# Tuning a minibinder against a Bradyrhizobium IclR family protein

The target is an IclR family transcriptional regulator domain-containing protein from Bradyrhizobium.

Target sequence: MAIAETKERREGMAGLAKGLAIIEAFSVHPVMSVADAARASGATRAAARRCLLTLVELNYLELSGRDFRPLPRLRRLGGMMSKRDKLVQIAQPLLERARDEVAESVSLAVLDDNQSLFIARAQAEHYVQTGVRVGAYLPLYCSATGRILLGHHTDDEITRRLSQQQMSARSPRTLTTIPDVLSAIRTAAKNGYAISDEELAPGIRSMAVPVLAPNGDIVAAVSVSAATARVKVSDLRKRLLPVLLNCANQIAQPLNELR

Starting binder: MSPLLEMVKELIKYVAEARKNIDEDNEIKIRFAINDMLIDAIRQAVSEDNDEVFQKLVKLLMKVQKIKSLKEYLEELLKKLKEIREIAEKQQ

Backbone model:
């Protein structure tokens, strides 16, 4: 590693650090001027102004006169993380029970950044590991969780989301066109579960079901991922599906009491 | 009669009583009790290799979650469960 940073690289890193400090300051100071943000972040007024105006451009803040205020996009960052933490706390022991019952890895995913984000997992012990780690993303178009998470979106919204990404074949079975993926999402919504049979990768088979709020909103997806050599498609529907439905139902119960 | 048919009949009784005495204050508890009973019936349908009733119970569970009115929820449940009971009775 070089012993010195260039001026350009050092300023970029410092600019990001100062921008994050300004964002965090809004948790304490709901309305800030440029001067306020500079004080809160340790930035010069010029740097704070650039950060604040960038955040306005990205729809995180609004500017009225000299005052910068959070928009819903910024406020939801903190709320989503707190809600996500509670969801993980509720889900983890229930995922572990489901894993013990089916002897396969069971995970929880949410819709985030137009992808399927895995936020909790109960790992099963097998020589061949399946599924993804907590904190990882899967594409919506080829994952069972993605098909579930999009299940209540309109055709136009689904089409818009899918058109913003490249739908590359990840196996010979991957659906790579919007009409085919949309049809799979609609089938999953009708059936109450989704199957991805070697569509994410050869040798991997998965199933997902929705976690439903009392108003019918999909707040998460519970999934199982297994090697095709170990788990048949008929096993997914007959043996695994009832366990996933029970797990999802039990996760949903405590969430309703948080309202 | 089969255990599955017994479970469907018990679920019908529960839903009919809940519809008769609409208790909005306990709506969430009623919904989760019905979900538990539906999931038990789904497991029994698998145990009996009853794919037709299995599919109908899973679809019913998912469909009724979208119904916001407790009265309409219980009415749709009762209607569909009676249809499922008829199917299970004919399979005897």
């Amino acid at each position: 590693m070089a012993i010195a940073e260039t001026k350009e690289r050092r300023e970029g890193m410092a600019g990001l650090a100062k921008g994050l400090a300004i964002i965090e300051a809004f948790s304490v100071h709901p309305v800030m001027s440029v001067a306020d943000a500079a004080r809160a972040s340790g930035a010069t007024r010029a740097a704070a102004r650039r950060c604040l105006l960038t955040l306005v451009e990205l729809n995180y803040l609004e500017l009225s006169g000299r005052d910068f205020r959070p928009l819903p996009r910024l406020r939801r960052l903190g709320g989503m993380m707190s809600k996500r933490d509670k969801l993980v706390q509720i889900a983890q022991p229930l995922l572990e029970r489901a894993r013990d019952e089916v002897a396969e890895s069971v995970s929880l995913a949410v819709l985030d950044d137009n992808q399927s984000l895995f936020i909790a997992r109960a790992q099963a012990e097998h020589y061949v590991q399946t599924g993804v780690r907590v904190g990882a993303y899967l594409p919506l178009y080829c994952s069972a969780t993605g098909r579930i998470l999009l299940g209540h979106h309109t055709d136009d919204e689904i089409t818009r989301r899918l058109s913003q990404q490249q739908m590359s074949a990840r196996s010979p079975r991957t659906l790579t066109t919007i009409p085919d993926v949309l049809s799979a999402i609609r089938t999953a919504a009708k059936n109450g579960y989704a199957i991805s049979d070697e569509e994410l990768a050869p040798g991997i088979r998965s199933m997902a079901v929705p976690v439903l709020a009392p108003n019918g909103d999909i707040v998460a997806a519970v999934s199982v991922s297994a090697a095709t050599a170990r788990v048949k498609v008929s096993d997914l529907r007959k043996r695994l599906l009832p366990v996933l439905l029970n797990c999802a139902n039990q996760i949903a119960q405590p969430l309703n009491e948080l309202r | 009669m089969s255990p599955l048919l017994e479970m469907v009949k018990e679920l019908i009784k529960y839903v009919a009583e809940a519809r008769k005495n609409i208790d909005e204050d306990n709506e969430i508890k009623i919904r989760f009790a019905i979900n538990d009973m539906l999931i038990d019936a789904i497991r029994q349908a698998v145990s009996e290799d009853n794919d037709e009733v299995f599919q109908k119970l899973v679809k019913l569970l998912m469909k009724v979650q979208k119904i916001k009115s407790l009265k309409e929820y219980l009415e749709e449940l009762l209607k569909k469960l009676k249809e499922i009971r008829e199917i299970a009775e004919k399979q005897q």

All structures and binding effects here are computed, not measured, and may be mistaken.

## The phenylalanines and polar contacts of helices 2 and 3

Round 1 mutates binder Phe32 to Ile and Phe54 to Trp. Phe32 lies against target Asn249, Ala252, Gln253 and Asn256, and Phe54 against target Leu241. The pair is predicted to bind worse, so the starting design remains the baseline. Ile32 keeps only Gln253, while Trp54 adds target Arg237. Losing the broad ring at 32 is a plausible cause, but neither mutation is tested alone.

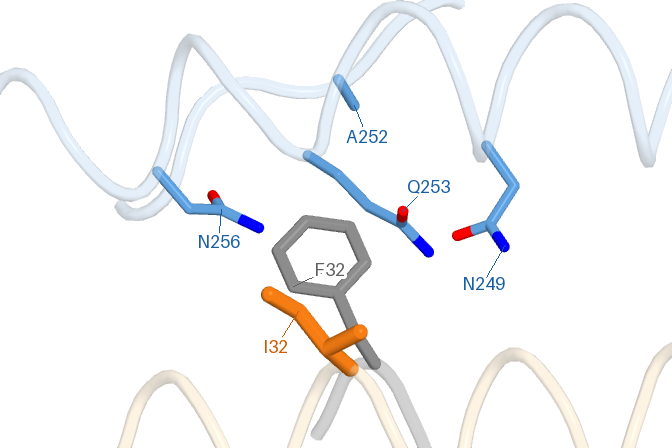
Binder Phe32 to Ile near target Asn249, Ala252, Gln253 and Asn256, with the old side chain gray, the new one orange and target residues blue. These views use one predicted model apiece and draw its polar contacts as dashes; the text follows the consensus of the predictions, so the two can differ.

Round 2 changes binder Arg43, which forms a salt bridge with target Glu101, to Val. This is predicted to impair binding and is dropped. The variant cannot be placed reliably on the target, so its contacts are unknown, though a short, uncharged valine could not form that bridge.

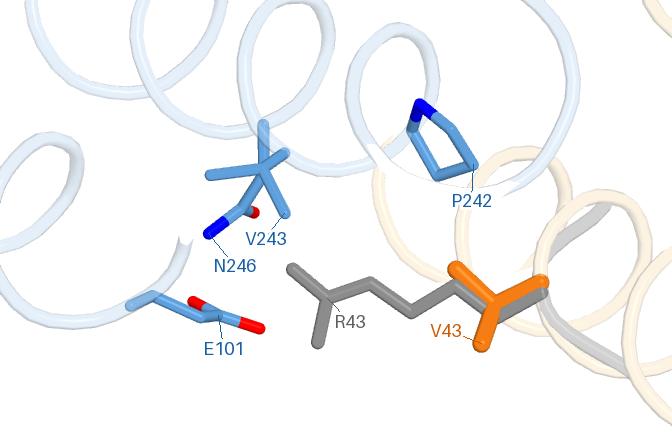
Arg43 to Val, overlaid on the baseline pose, near target Glu101, Pro242, Val243 and Asn246.

Round 3 combines Asp36 to Glu with Lys59 to Leu. Binder Asp36 hydrogen-bonds to target Asn249, and Lys59 grazes target Lys190 and Asn191. Predicted binding is about the same, and the baseline stays. Glu36 loses the hydrogen bond, while Leu59 settles against Lys190. The effects may cancel, or both may be small.

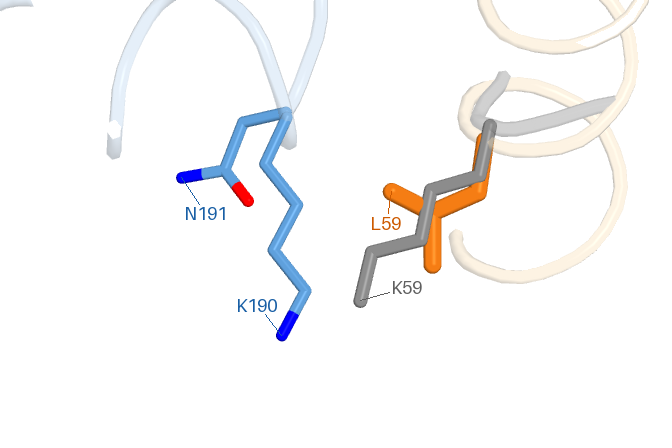
Lys59 to Leu beside target Lys190 and Asn191.

## Along helix 3

In round 4, binder Gln55, which has no stable target contact, becomes Asp. The mutation is computed to be favorable and joins the baseline. Asp55 forms a salt bridge with target Arg237, and binder Phe54 now rests against that arginine too. Giving the positive charge an acidic partner probably accounts for the gain.

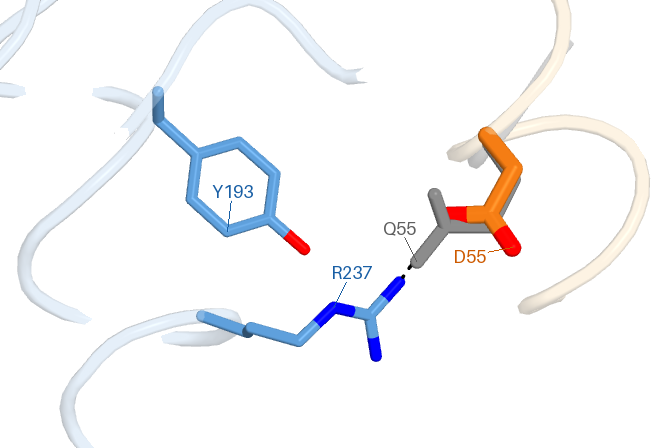
Gln55 to Asp with target Tyr193 and Arg237.

Round 5 takes binder Leu61, also without a lasting target contact, to Tyr. This design is predicted to bind much better and becomes the baseline. Tyr61 only brushes target Leu245 and Asn249. Its larger ring may fill space at the interface, but such light contacts do not explain the size of the effect.

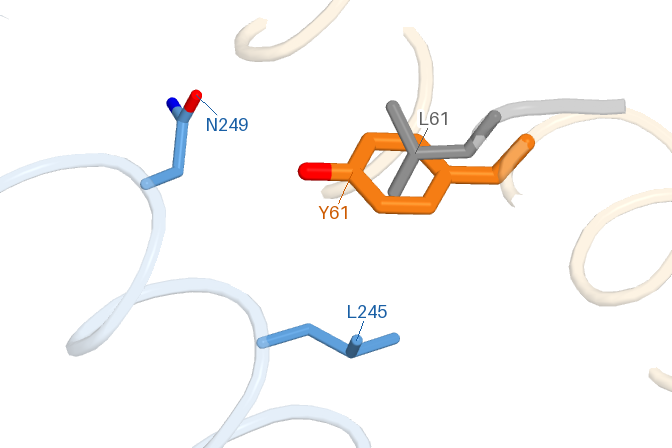
Leu61 to Tyr with target Leu245 and Asn249.

Round 6 pairs Ser47 to Lys with Lys66 to Arg. Binder Ser47 has no regular partner, and Lys66 skims target His152 and Ala189. Together they are predicted to improve binding, and both are kept. Lys47 finds no partner either, but Arg66 hydrogen-bonds to the backbone of target Lys190. Arginine's long reach and hydrogen-bond donors make it the likelier contributor, although it is not isolated.

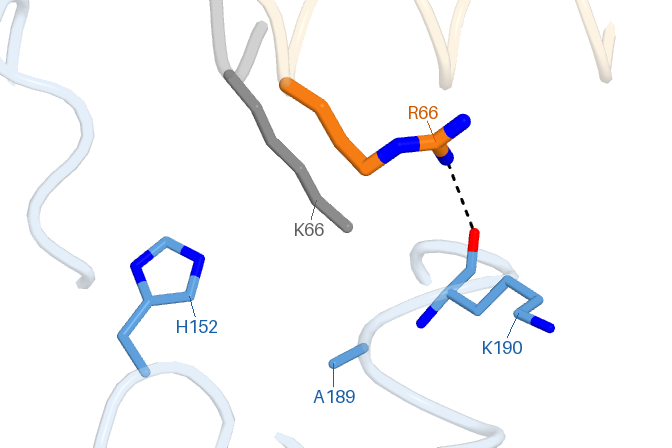
Lys66 to Arg near target His152, Ala189 and Lys190.

## Salt bridges and rings across both helices

Round 7 mutates Asp36 to Glu, Arg43 to Gly and Asp51 to Asn. In the baseline, Asp36 hydrogen-bonds to target Asn249 and Gln253, Arg43 pairs with target Glu101 and touches Asn246, and Asp51 pairs with target Lys238. The combination is computed to be strongly unfavorable and is discarded. The binder shifts, both salt bridges and the Asp36 hydrogen bonds vanish, and Asn51 bonds to target Arg237 instead. Those losses probably add up, and glycine may also loosen the helix.

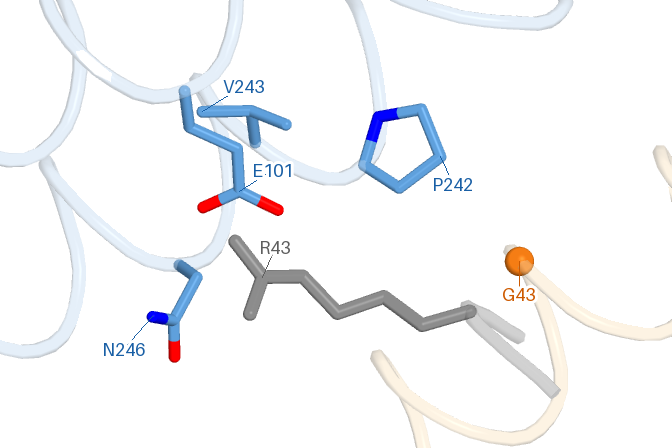
Arg43 to Gly near target Glu101, Pro242, Val243 and Asn246.

Round 8 changes binder Tyr61, by now resting on target Leu245, to His. The variant is predicted to bind much worse, so Tyr stays. His61 still meets Leu245, but hydrogen bonds from binder Asn35 to target Asn249 and from binder Asp36 to target Gln253 disappear. A smaller, more polar ring may support this region less well, which would fit tyrosine's predicted advantage over the smaller leucine too.

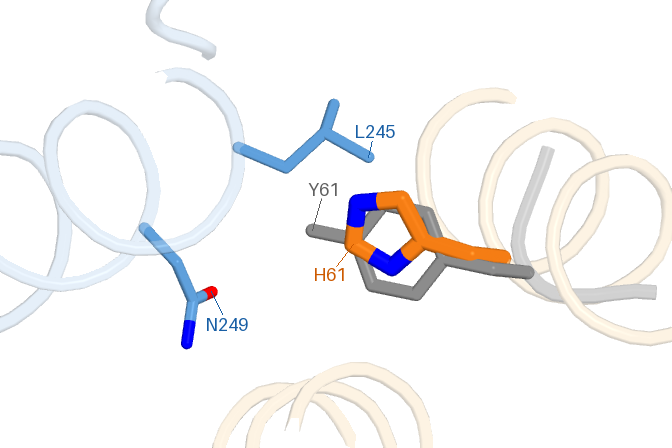
Tyr61 to His with target Leu245 and Asn249.

Round 9 tries Arg43 to Lys, replacing the binder side chain that contacts target Glu101 and Asn246. The mutation is predicted to impair binding and is not kept. Lys43 lies against target Pro242 and makes no salt bridge. Positive charge alone seems insufficient, perhaps because reaching Glu101 takes arginine's longer, forked end.

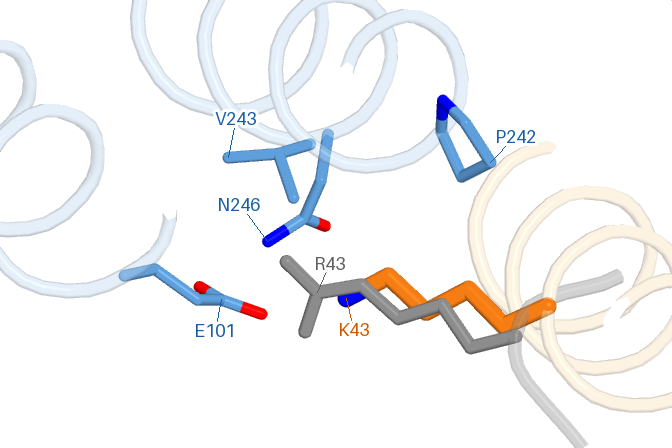
Arg43 to Lys near target Glu101, Pro242, Val243 and Asn246.

Round 10 brings Ile28 to Thr, Arg43 to Ala and Arg66 to Lys. Binder Ile28 touches target Pro214 and Asn256, Arg43 bridges to target Glu101, and Arg66 bonds to the target's Lys190 backbone. This design is predicted to bind far worse, leaving the baseline unchanged. The binder moves, Thr28 and Lys66 make only glancing contacts, and Ala43 sits against target Pro242. The missing Glu101 bridge likely contributes, but the shares cannot be separated.

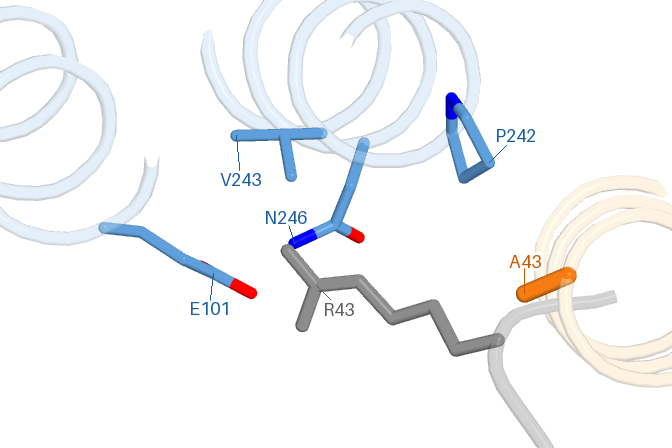
Arg43 to Ala near target Glu101, Pro242, Val243 and Asn246.

Round 11 changes Phe32 to Leu and Arg66 to Thr. Binder Phe32 currently covers target Ala252, Gln253 and Asn256, while Arg66 holds the backbone of target Lys190. The pair is computed to be highly unfavorable and is dropped. Leu32 retains only Asn256, and Thr66 scarcely reaches target His152 and Leu212. Both replacements are probably too small to do the old jobs.

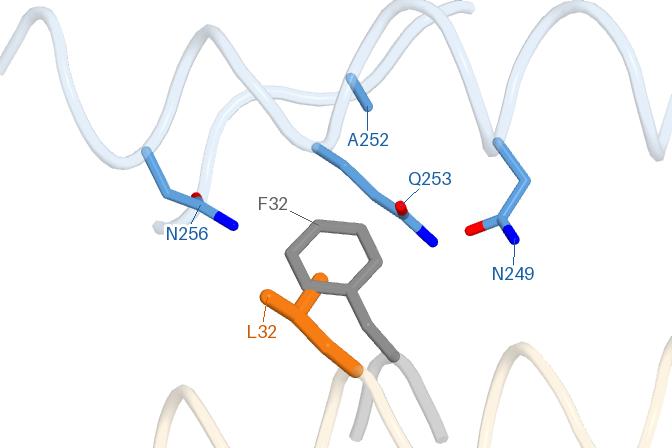
Phe32 to Leu near target Asn249, Ala252, Gln253 and Asn256.

In round 12, binder Arg43, the partner of target Glu101 and Asn246, becomes Ile. This is predicted to impair binding severely, and Arg stays. Ile43 makes just a faint contact with target Pro242. A branched hydrocarbon offers nothing to a carboxylate, so the lost salt bridge is the likely cause.

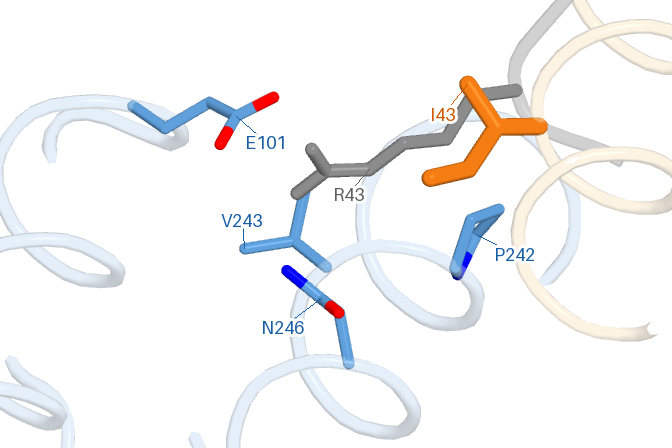
Arg43 to Ile near target Glu101, Pro242, Val243 and Asn246.

## Helix 3 and the surface beyond it

Round 13 combines Asp55 to Glu and Arg66 to Trp, at binder positions that engage target Arg237 and the Lys190 backbone, respectively. The result is predicted to bind worse and is set aside. Glu55 preserves its salt bridge, while Trp66 trades the hydrogen bond for packing against target His152 and Leu212. That trade may be the cost, though the longer acid could also matter.

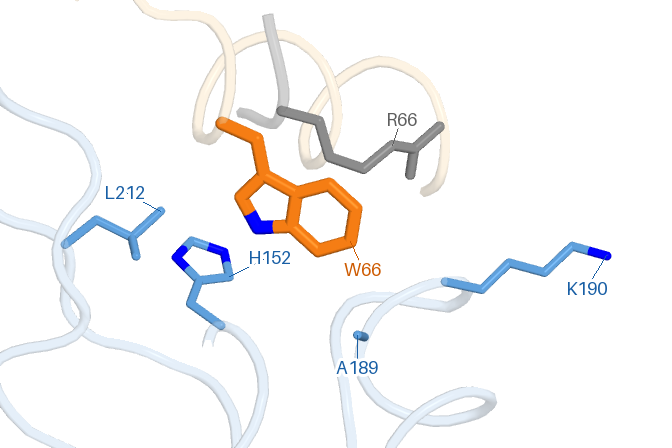
Arg66 to Trp near target His152, Ala189, Lys190 and Leu212.

Round 14 mutates binder Glu86, on helix 4 with no steady hold on the target, to Lys. The mutation is computed to be roughly neutral and is not adopted. Lys86 gains no contact, so the charge reversal is presumably too distant to matter.

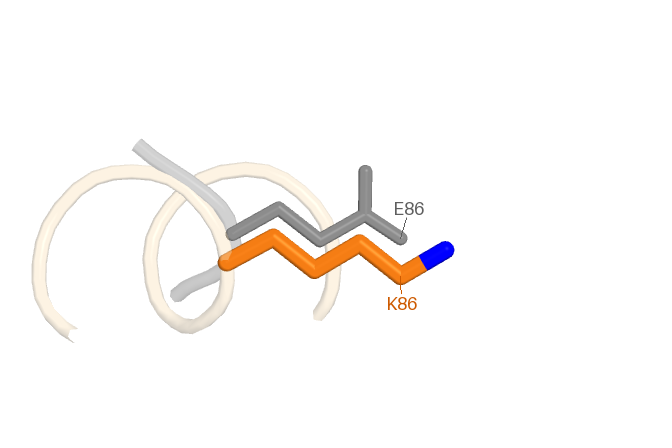
Glu86 to Lys, with no target residue near enough to draw.

Round 15 introduces Lys59 to Leu, Met62 to Ala and Lys80 to Arg. Binder Met62 lies against target Asn191, Gly192 and Leu245, while neither lysine has a stable contact. The set is predicted to improve binding and becomes the baseline. Leu59 and Ala62 lightly touch target Lys190 and Asn191, Ala62 also grazes Gly192, and Arg80 has no steady partner. Less bulk at 62 might let the helices seat better, but the contacts give no clear explanation, and no mutation can take sole credit.

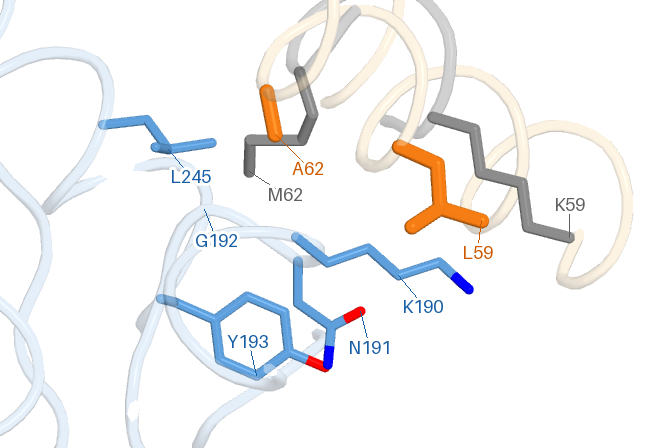
Met62 to Ala and Lys59 to Leu near target Lys190, Asn191, Gly192, Tyr193 and Leu245.

Round 16 changes Phe54 to Glu and Leu59 to Tyr. Binder Phe54 rests on target Arg237, and Leu59 brushes target Lys190 and Asn191. The pair is computed to be unfavorable and is not kept. Glu54 only skims target Arg237 and Lys238, forming no salt bridge, while Tyr59 leans on Lys190. Lost ring packing at 54 may be responsible, although Tyr59 cannot be ruled out.

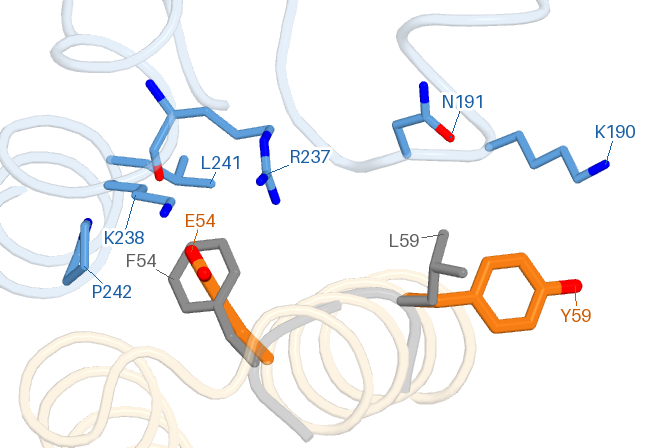
Phe54 to Glu and Leu59 to Tyr near target Lys190, Asn191, Arg237 and Lys238.

## The whole interface

The best design is the baseline from round 15, predicted to bind far better than the start, with a confidently modelled interface. It carries Ser47 to Lys, Gln55 to Asp, Lys59 to Leu, Leu61 to Tyr, Met62 to Ala, Lys66 to Arg and Lys80 to Arg.

Final binder: MSPLLEMVKELIKYVAEARKNIDEDNEIKIRFAINDMLIDAIRQAVKEDNDEVFDKLVLLYAKVQRIKSLKEYLEELLKRLKEIREIAEKQQ

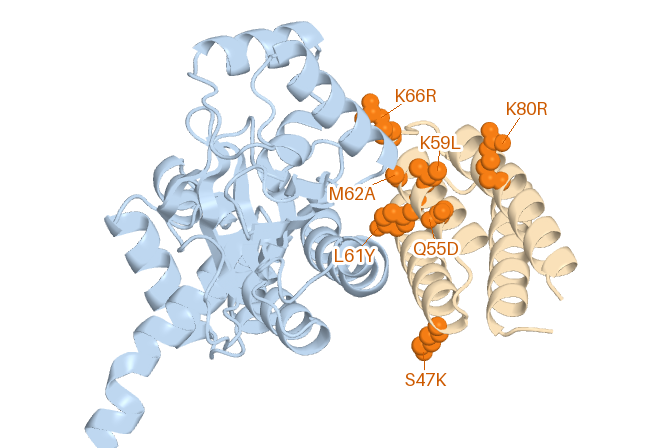
The final complex, with the target pale blue, the binder pale orange and side chains that differ from the start as orange spheres.

On binder helix 2, the predictions favor arginine at 43 to reach target Glu101, a broad ring at 32 over target Ala252 and Gln253, and short polar side chains at 35 and 36 to hydrogen-bond with target Asn249. Binder Ile28, Ile39, Ile42 and Val46 supply the surrounding packing.

On helix 3 and the preceding loop, they favor acids facing the target's basic patch, with Asp49 and Asp51 meeting target Lys238 and Asp55 meeting target Arg237. Tyrosine at 61, against target Leu245, gives the largest predicted gain. Support for binder Phe32, Asp36, Asp51, Phe54, Ala62 and Arg66 comes only from combined mutations, and Asp49 is never varied. Arg66 hydrogen-bonds to target His152 in the final model, so its exact partner is uncertain.

The predictions argue most clearly against replacing binder Arg43, even with lysine, and against leucine or histidine at 61. More tentatively, they disfavor aliphatic residues at 32, tryptophan or glutamate at 54, and giving up the hydrogen bond at 66.